The target is the ATP-dependent Clp protease adaptor ClpS from a Dehalococcoidia bacterium.

Target sequence: MIAPPPRATEPALPETDLDEEALLALIPPYRVILHNDEHNTMDHVVESLVRCVPSLTVEAAAAIMFEAHNEGKATVIECPKEAAEHYRGALESCGLTATIEPA

Starting nanobody (VHH), numbered sequentially along the chain: DVQLVESGGGLVHPGGSLRLSCAASGRTSSTYTMGWFRQAPGKDREFVAAIRLKLGIPYYADSVQGRFTISRDNDKNSVYLQMNSLKPEDTAVYYCAASESGKYAESESDFDYWGRGTQVTVSS

Folding the sequences together gives this model.
């Protein structure tokens, strides 16, 4: 009877591999909301969205603008509260109407 | 003033395709939007599609979404309507229109200049 080889135990992963992702999962997201307005051109809204929220493509910004026009409001981005406050402020400084809310 | 000339209309079978063209001339520098309307016999003229000329942002009536594609060539001051999967209910006179408003333009009253129209007939 041949003795089975000892079972190798896998070492625990370092906590640092999960720290950033775990922290992000614990931060409640906020929603940045663009509201419809009758004063700005469609092009200004799209250009402002891309400038203020650089992760947006022109196509995504246009979709957000159309949704705000059709539904009264649209979600721009979900992000931690401090980033959401920054995006809201930047959008308002471009003459757009934006709010934040818990996601 | 802006003058608009449509072309590309014709007769096609259901499921077929046509490409409409609209060339703008005159004082086009204040034009923000060009688009297409259509009028079937006995019906009101209805919005089909429009495009924002600066950024090339298109938008469509629900009845043509996914079948029609509007595009622009700013060097030629022209817009095009590619019409695919045509149905008998697409039969109409198609009018090119242009708007000097920077706002969303969809109603007839939002458009300042109009072409004479081109006939599209979809028939077996």
């Amino acid at each position: 009877m041949i003795a089975p080889p000892p079972r190798a135990t896998e070492p625990a992963l370092p906590e640092t591999d999960l720290d950033e992702e775990a922290l992000l999962a614990l931060i409640p997201p906020y929603r940045v909301i663009l509201h419809n307005d009758e004063h700005n051109t469609m092009d200004h809204v799209v250009e402002s969205l891309v400038r203020c929220v650089p992760s947006l493509t022109v196509e995504a910004a246009a979709a957000i603008m159309f949704e705000a026009h059709n539904e009264g409001k649209a979600t721009v981005i979900e992000c931690p509260k401090e980033a959401a406050e920054h995006y809201r402020g930047a959008l308002e400084s471009c003459g757009l109407t934006a709010t934040i809310e818990p996601a | 003033d802006v003058q608009l000339v449509e072309s590309g209309g014709g007769l096609v079978h259901p499921g077929g395709s046509l490409r409409l063209s609209c060339a703008a001339s005159g004082r086009t520098s204040s034009t923000y939007t060009m688009g297409w309307f259509r009028q079937a016999p006995g019906k009101d003229r209805e919005f089909v599609a429009a495009i924002r000329l600066k950024l090339g942002i298109p938008y469509y009536a629900d009845s043509v979404q996914g079948r029609f594609t509007i595009s622009r060539d700013n060097d030629k001051n022209s817009v095009y309507l590619q019409m695919n999967s045509l149905k008998p209910e697409d039969t109409a006179v198609y009018y090119c229109a242009a708007s000097e408003s920077g706002k969303y333009a969809e109603s007839e009253s939002d458009f300042d200049y109009w072409g004479r129209g081109t006939q599209v007939t979809v028939s077996s």

All structures and binding changes described here are computational predictions, not laboratory measurements.

## Round 1: positions 54 and 55

On this prediction, p.Lys54Asn/p.Leu55Arg would make binding much weaker. In CDR2 of the parent, the best design so far, Lys54 forms a salt bridge with target Glu47, while Leu55 rests against target Asp43, Val46 and Glu47. Asparagine removes the first charge, and arginine puts a charge where a nonpolar group lay. The variant cannot be placed reliably on the target, and the two effects cannot be separated.

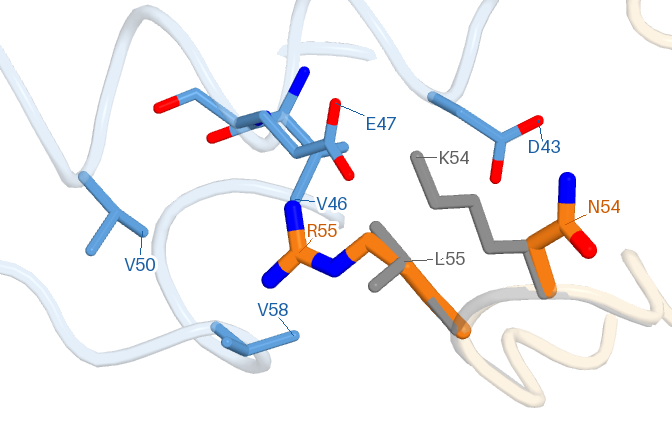
The p.Lys54Asn/p.Leu55Arg variant laid onto the parent's pose near target Asp43, Val46 and Glu47, with old side chains gray, new ones orange and target residues blue. These views use one predicted model apiece and draw its polar contacts as dashes; the text counts only contacts that most of the models share.

## Round 2: positions 55 and 59

The p.Leu55Ala/p.Tyr59Phe change is predicted to hurt binding severely. Alanine removes most of the side chain that meets target Val46. Phenylalanine keeps the CDR2 ring that lies against target Met42 and Phe66, but lacks its hydroxyl. No dependable complex emerges, and although the truncation is chemically the larger change, either could be responsible.

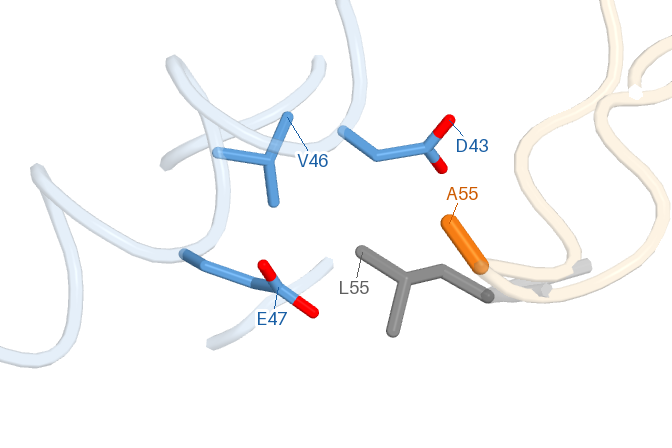
The p.Leu55Ala substitution laid onto the parent's pose, with target Asp43, Val46 and Glu47.

## Round 3: positions 55 and 103

In the model, p.Leu55Ser/p.Lys103Asn renders the binder far less sticky toward the target. The parent's Lys103, in CDR3, hydrogen-bonds to the backbone of Glu38 in a target loop. Asparagine may be too short to do so, and serine offers little of leucine's nonpolar surface. With the binding arrangement uncertain, neither explanation can be singled out.

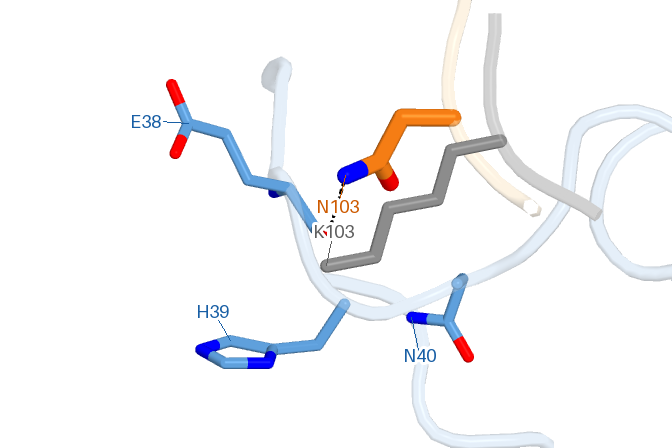
The p.Lys103Asn substitution beside target Glu38, His39 and Asn40.

## Round 4: position 58

For p.Pro58Phe, the upshot is that predicted binding deteriorates. The binder's CDR2 residue 58 only grazes target Phe66, whether it is proline or phenylalanine, but neighboring Ile57 loses its contact with target Ala62. Proline restricts the backbone, so it may serve to hold Ile57 in position.

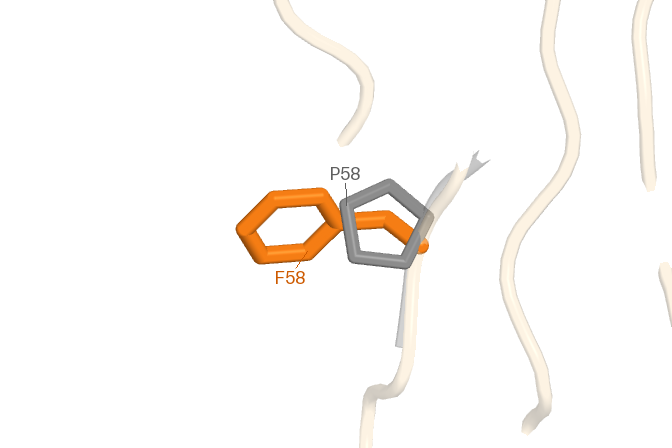
The p.Pro58Phe substitution, with no target residue close enough to be drawn.

## Round 5: position 57

Relative to the parent, p.Ile57Arg seems to strongly disfavor complex formation in the model. Ile57 of CDR2 sits against target Val46, Ala62 and Phe66, a wholly nonpolar group of helical residues. These side chains cannot compensate a buried charge, which may be why the arginine variant finds no convincing placement.

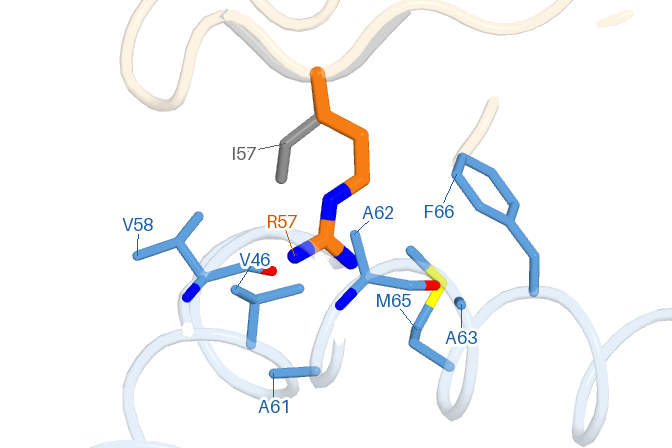
The p.Ile57Arg variant laid onto the parent's pose, among target residues including Val46, Ala62 and Phe66.

## Round 6: position 59

By this calculation, p.Tyr59Lys would make binding much weaker. The binder's tyrosine presents a broad, flat face to target Met42 and Phe66. Lysine is narrow, flexible and charged, and is probably a poor cover for that hydrophobic surface. The modelled complex is too uncertain to assign new contacts.

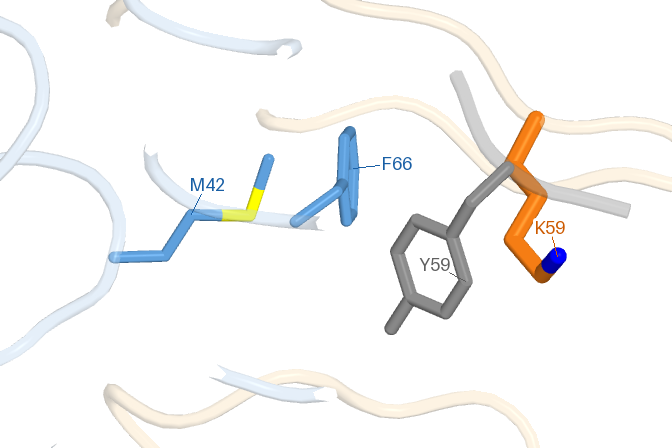
The p.Tyr59Lys substitution beside target Met42 and Phe66.

## Round 7: position 55

The p.Leu55Pro change is expected to hurt binding greatly. Leucine's contacts with target Asp43, Val46 and Glu47 give way to a poorly defined complex. This substitution stands alone, so it shows that a change at binder position 55 can be enough to disrupt the prediction. Proline has less reach than leucine and may also distort CDR2.

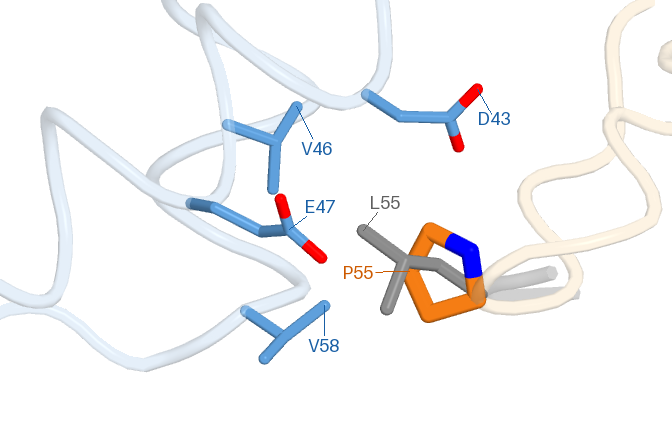
The p.Leu55Pro variant laid onto the parent's pose, with target Asp43, Val46, Glu47 and Val58.

## Round 8: positions 54 and 55

As modelled, p.Lys54Glu/p.Leu55Gly leaves the binder much less sticky toward the target. Glutamate puts a negative charge opposite target Glu47, where lysine supplied a positive one, and glycine removes the side chain that met target Val46. Repulsion and lost packing are both plausible causes, but no trustworthy arrangement is available to distinguish them.

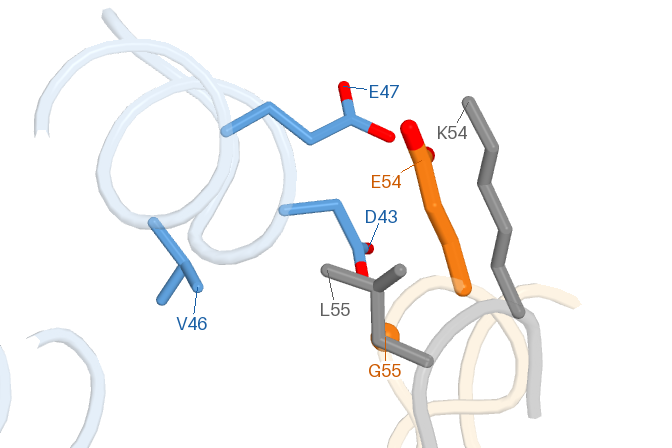
The p.Lys54Glu/p.Leu55Gly variant laid onto the parent's pose, with target Asp43, Val46 and Glu47.

## Round 9: position 57

The takeaway for p.Ile57Trp is that predicted binding deteriorates sharply. Tryptophan is largely nonpolar, but much bulkier than the isoleucine that fits against target Val46, Ala62 and Phe66, and the variant has no well-defined placement. Together with the arginine result, this suggests that the site limits size as well as polarity.

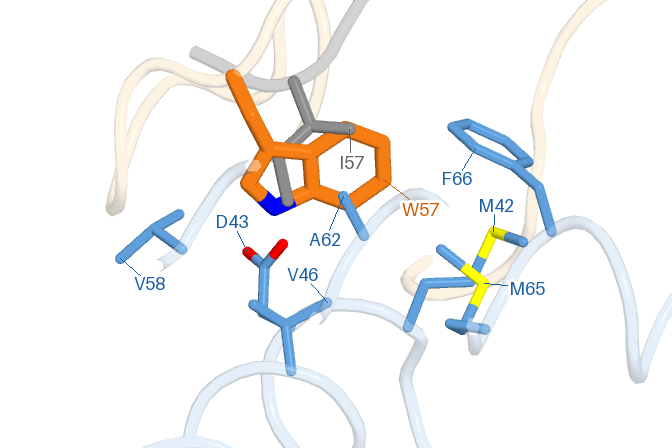
The p.Ile57Trp substitution among target residues including Val46, Ala62 and Phe66.

## Round 10: position 104

Compared with the parent, p.Tyr104Ser appears to disfavor the predicted complex. Tyr104 of CDR3 lies against target Met42, Phe66 and His69, whereas the serine variant cannot be positioned with confidence. A small polar side chain presumably leaves this mostly nonpolar surface uncovered. None of the substitutions so far is kept, and the starting design remains the parent.

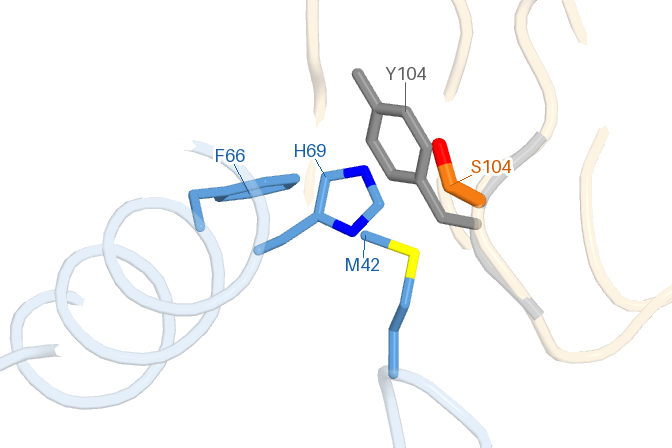
The p.Tyr104Ser substitution beside target Met42, Phe66 and His69.

## Round 11: position 33

On this prediction, p.Thr33Val would make binding much stronger. Neither threonine nor valine at this CDR1 position touches the target consistently, and the only contact change is that binder Leu55 leaves target Asp43. The contacts therefore do not explain the gain. Replacing a hydroxyl with a methyl group preserves shape and might help the binding loops settle against one another. The variant becomes the parent.

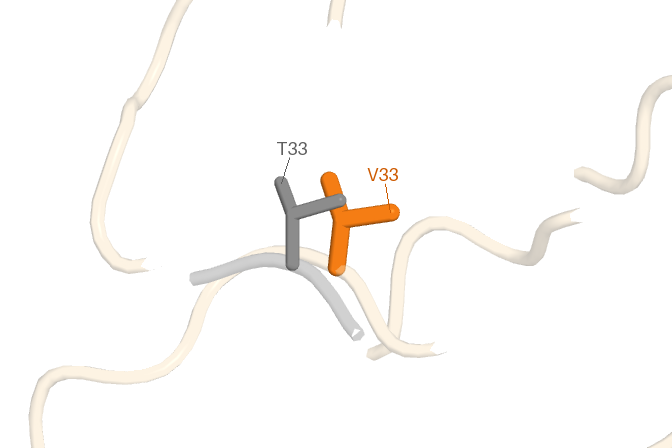
The p.Thr33Val substitution, with no target residue close enough to be drawn.

## Round 12: positions 52 and 104

The p.Arg52Leu/p.Tyr104Met change is predicted to help binding. In CDR2, Leu52 keeps arginine's contact with target Met42 but gives up the salt bridge to target Asp43. Met104 meets target Met42, Phe66 and His69, as tyrosine did. Elsewhere, binder Lys54 gains contact with target Asp43, Ile57 reaches target Val58, and Tyr59 adds to its packing with target Met42.

Aliphatic side chains around target Met42 may let the surfaces fit more closely, although neither substitution can be credited alone. The Arg52 salt bridge is evidently dispensable in this combination, and both changes are carried forward.

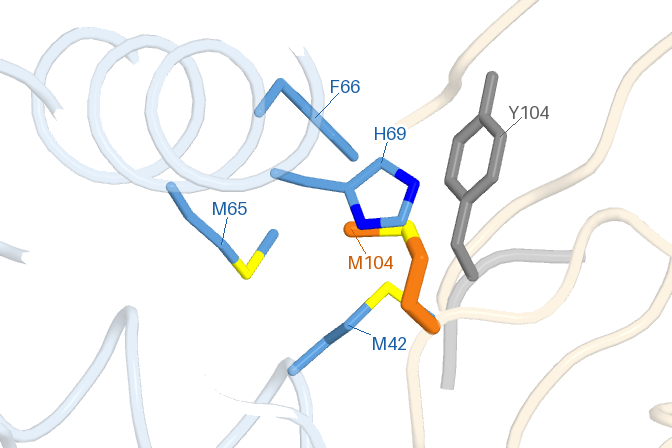
The p.Tyr104Met substitution beside target Met42, Met65, Phe66 and His69.

## Round 13: position 102

According to the model, p.Gly102Leu makes the binder far less sticky toward the target. Gly102 of CDR3 forms a backbone-to-backbone hydrogen bond with target Met42, which requires the two chains to approach closely. The leucine variant yields no reliable complex. A side chain here may crowd the target or oppose a backbone conformation that glycine adopts easily.

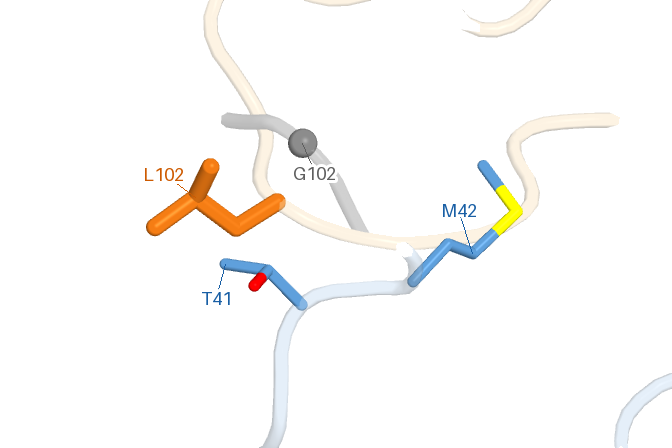
The p.Gly102Leu variant laid onto the parent's pose, with target Thr41 and Met42.

## Round 14: position 104

For p.Met104Ile, the result is that predicted binding improves. Isoleucine retains the contacts with target Met42, Phe66 and His69, and binder Leu52 now also touches target Asp43. A branched, less flexible side chain may fill the site with less loss of freedom than methionine. Considered alongside tyrosine and serine, the position seems to need nonpolar bulk but not an aromatic ring. Ile104 is retained in the new parent.

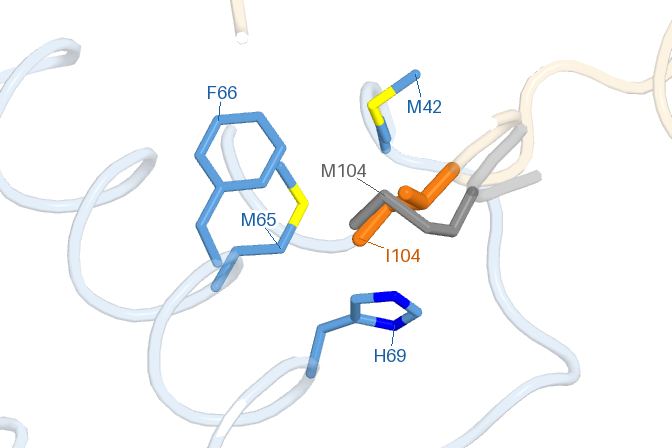
The p.Met104Ile substitution beside target Met42, Met65, Phe66 and His69.

## Round 15: position 102

Relative to the parent, p.Gly102Lys is computed to strongly disfavor complex formation. Lysine preserves the backbone hydrogen bond with target Met42 and adds contact with target Thr41, while binder Leu55 regains target Asp43. However, Lys54 loses its salt bridge to target Glu47, Ile57 leaves target Val58, and Tyr59 loses packing against target Met42. Accommodating a side chain at 102 appears to displace CDR2, consistent with the crowding proposed for leucine.

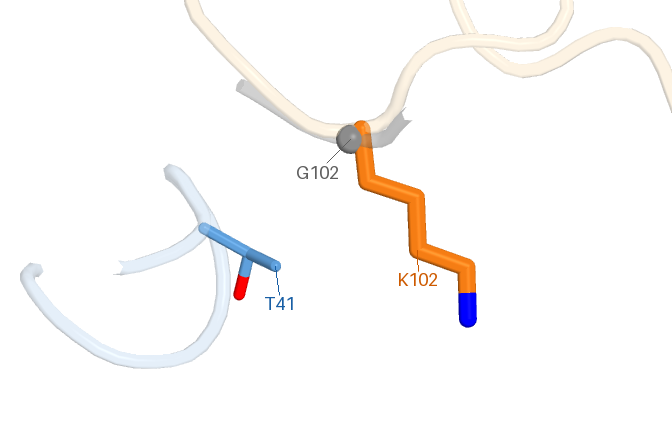
The p.Gly102Lys substitution beside target Thr41.

## Round 16: position 59

By this estimate, p.Tyr59Val would make binding much weaker. Valine is nonpolar but probably too short to span target Met42 and Phe66 as tyrosine does, and the variant's placement is unresolved. Since lysine also fares poorly, binder position 59 may require the breadth of a ring.

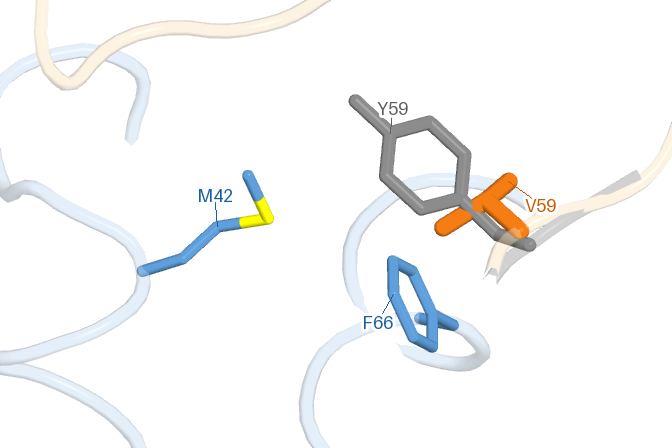
The p.Tyr59Val variant laid onto the parent's pose, with target Met42 and Phe66.

## Round 17: position 33

The p.Val33Pro change is predicted to hurt binding substantially. Valine in the current parent only brushes target Met42, whereas proline makes definite contact with it. Binder Leu55 also regains target Asp43, but Ile57 loses target Val58. These shifts hardly account for so large a decline. Proline may alter the CDR1 backbone, which would fit an indirect, structural role for this position.

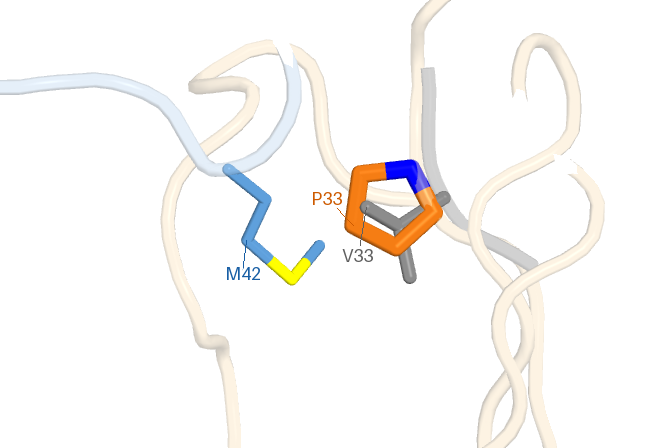
The p.Val33Pro substitution beside target Met42.

## Round 18: position 57

In the prediction, p.Ile57Leu renders the binder less sticky toward the target. Leucine keeps the contacts with target Val46 and Ala62 but loses those with target Val58 and Phe66. The two side chains have the same composition and differ in where they branch, so the loss points to shape. The penalty is milder than for arginine or tryptophan, but isoleucine stays.

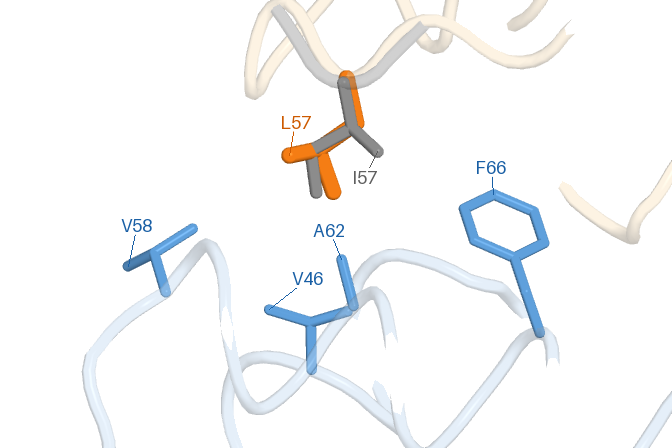
The p.Ile57Leu substitution among target Val46, Val58, Ala62 and Phe66.

## The final design and the target's preferences

The best design is the one from round 14, which differs from the start by p.Thr33Val/p.Arg52Leu/p.Tyr104Ile. Its interface is modelled with confidence, and it is predicted to bind much more strongly than the starting nanobody.

Final sequence: DVQLVESGGGLVHPGGSLRLSCAASGRTSSTYVMGWFRQAPGKDREFVAAILLKLGIPYYADSVQGRFTISRDNDKNSVYLQMNSLKPEDTAVYYCAASESGKIAESESDFDYWGRGTQVTVSS

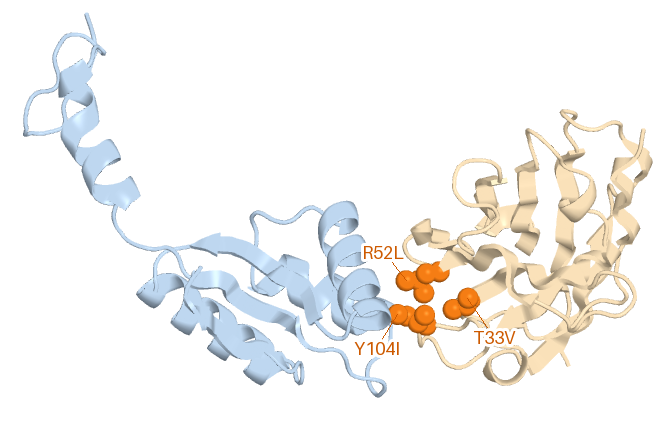
The whole final complex, with the target pale blue, the binder pale orange and the side chains that differ from the start as orange spheres.

The predictions favor a binder that closely covers the nonpolar helical surface around target Met42, Val46 and Phe66. Binder position 57 prefers isoleucine, which reaches target Val46, Val58, Ala62 and Phe66. Position 59 does best with tyrosine across target Met42 and Phe66, and position 104 with isoleucine against those residues and His69. Leucine suits position 55 beside target Val46, and also position 52 beside target Met42, although the latter is introduced only as part of a pair.

Polar contacts border this patch. Binder Lys54 pairs with target Glu47, Lys103 hydrogen-bonds to the backbone of target Glu38, and Glu106 hydrogen-bonds to target His69, but none of these residues is tested alone. Glycine is favored at binder position 102, where the two backbones meet. Valine at 33 and proline at 58 appear to support the interface indirectly.

The predictions argue against charge at 57 or 59, excess bulk at 57, small side chains at 59 or 104, proline at 33 or 55, and large side chains at 102. On this target, an added contact appears to be worth little if it disturbs the fit of the residues already in place.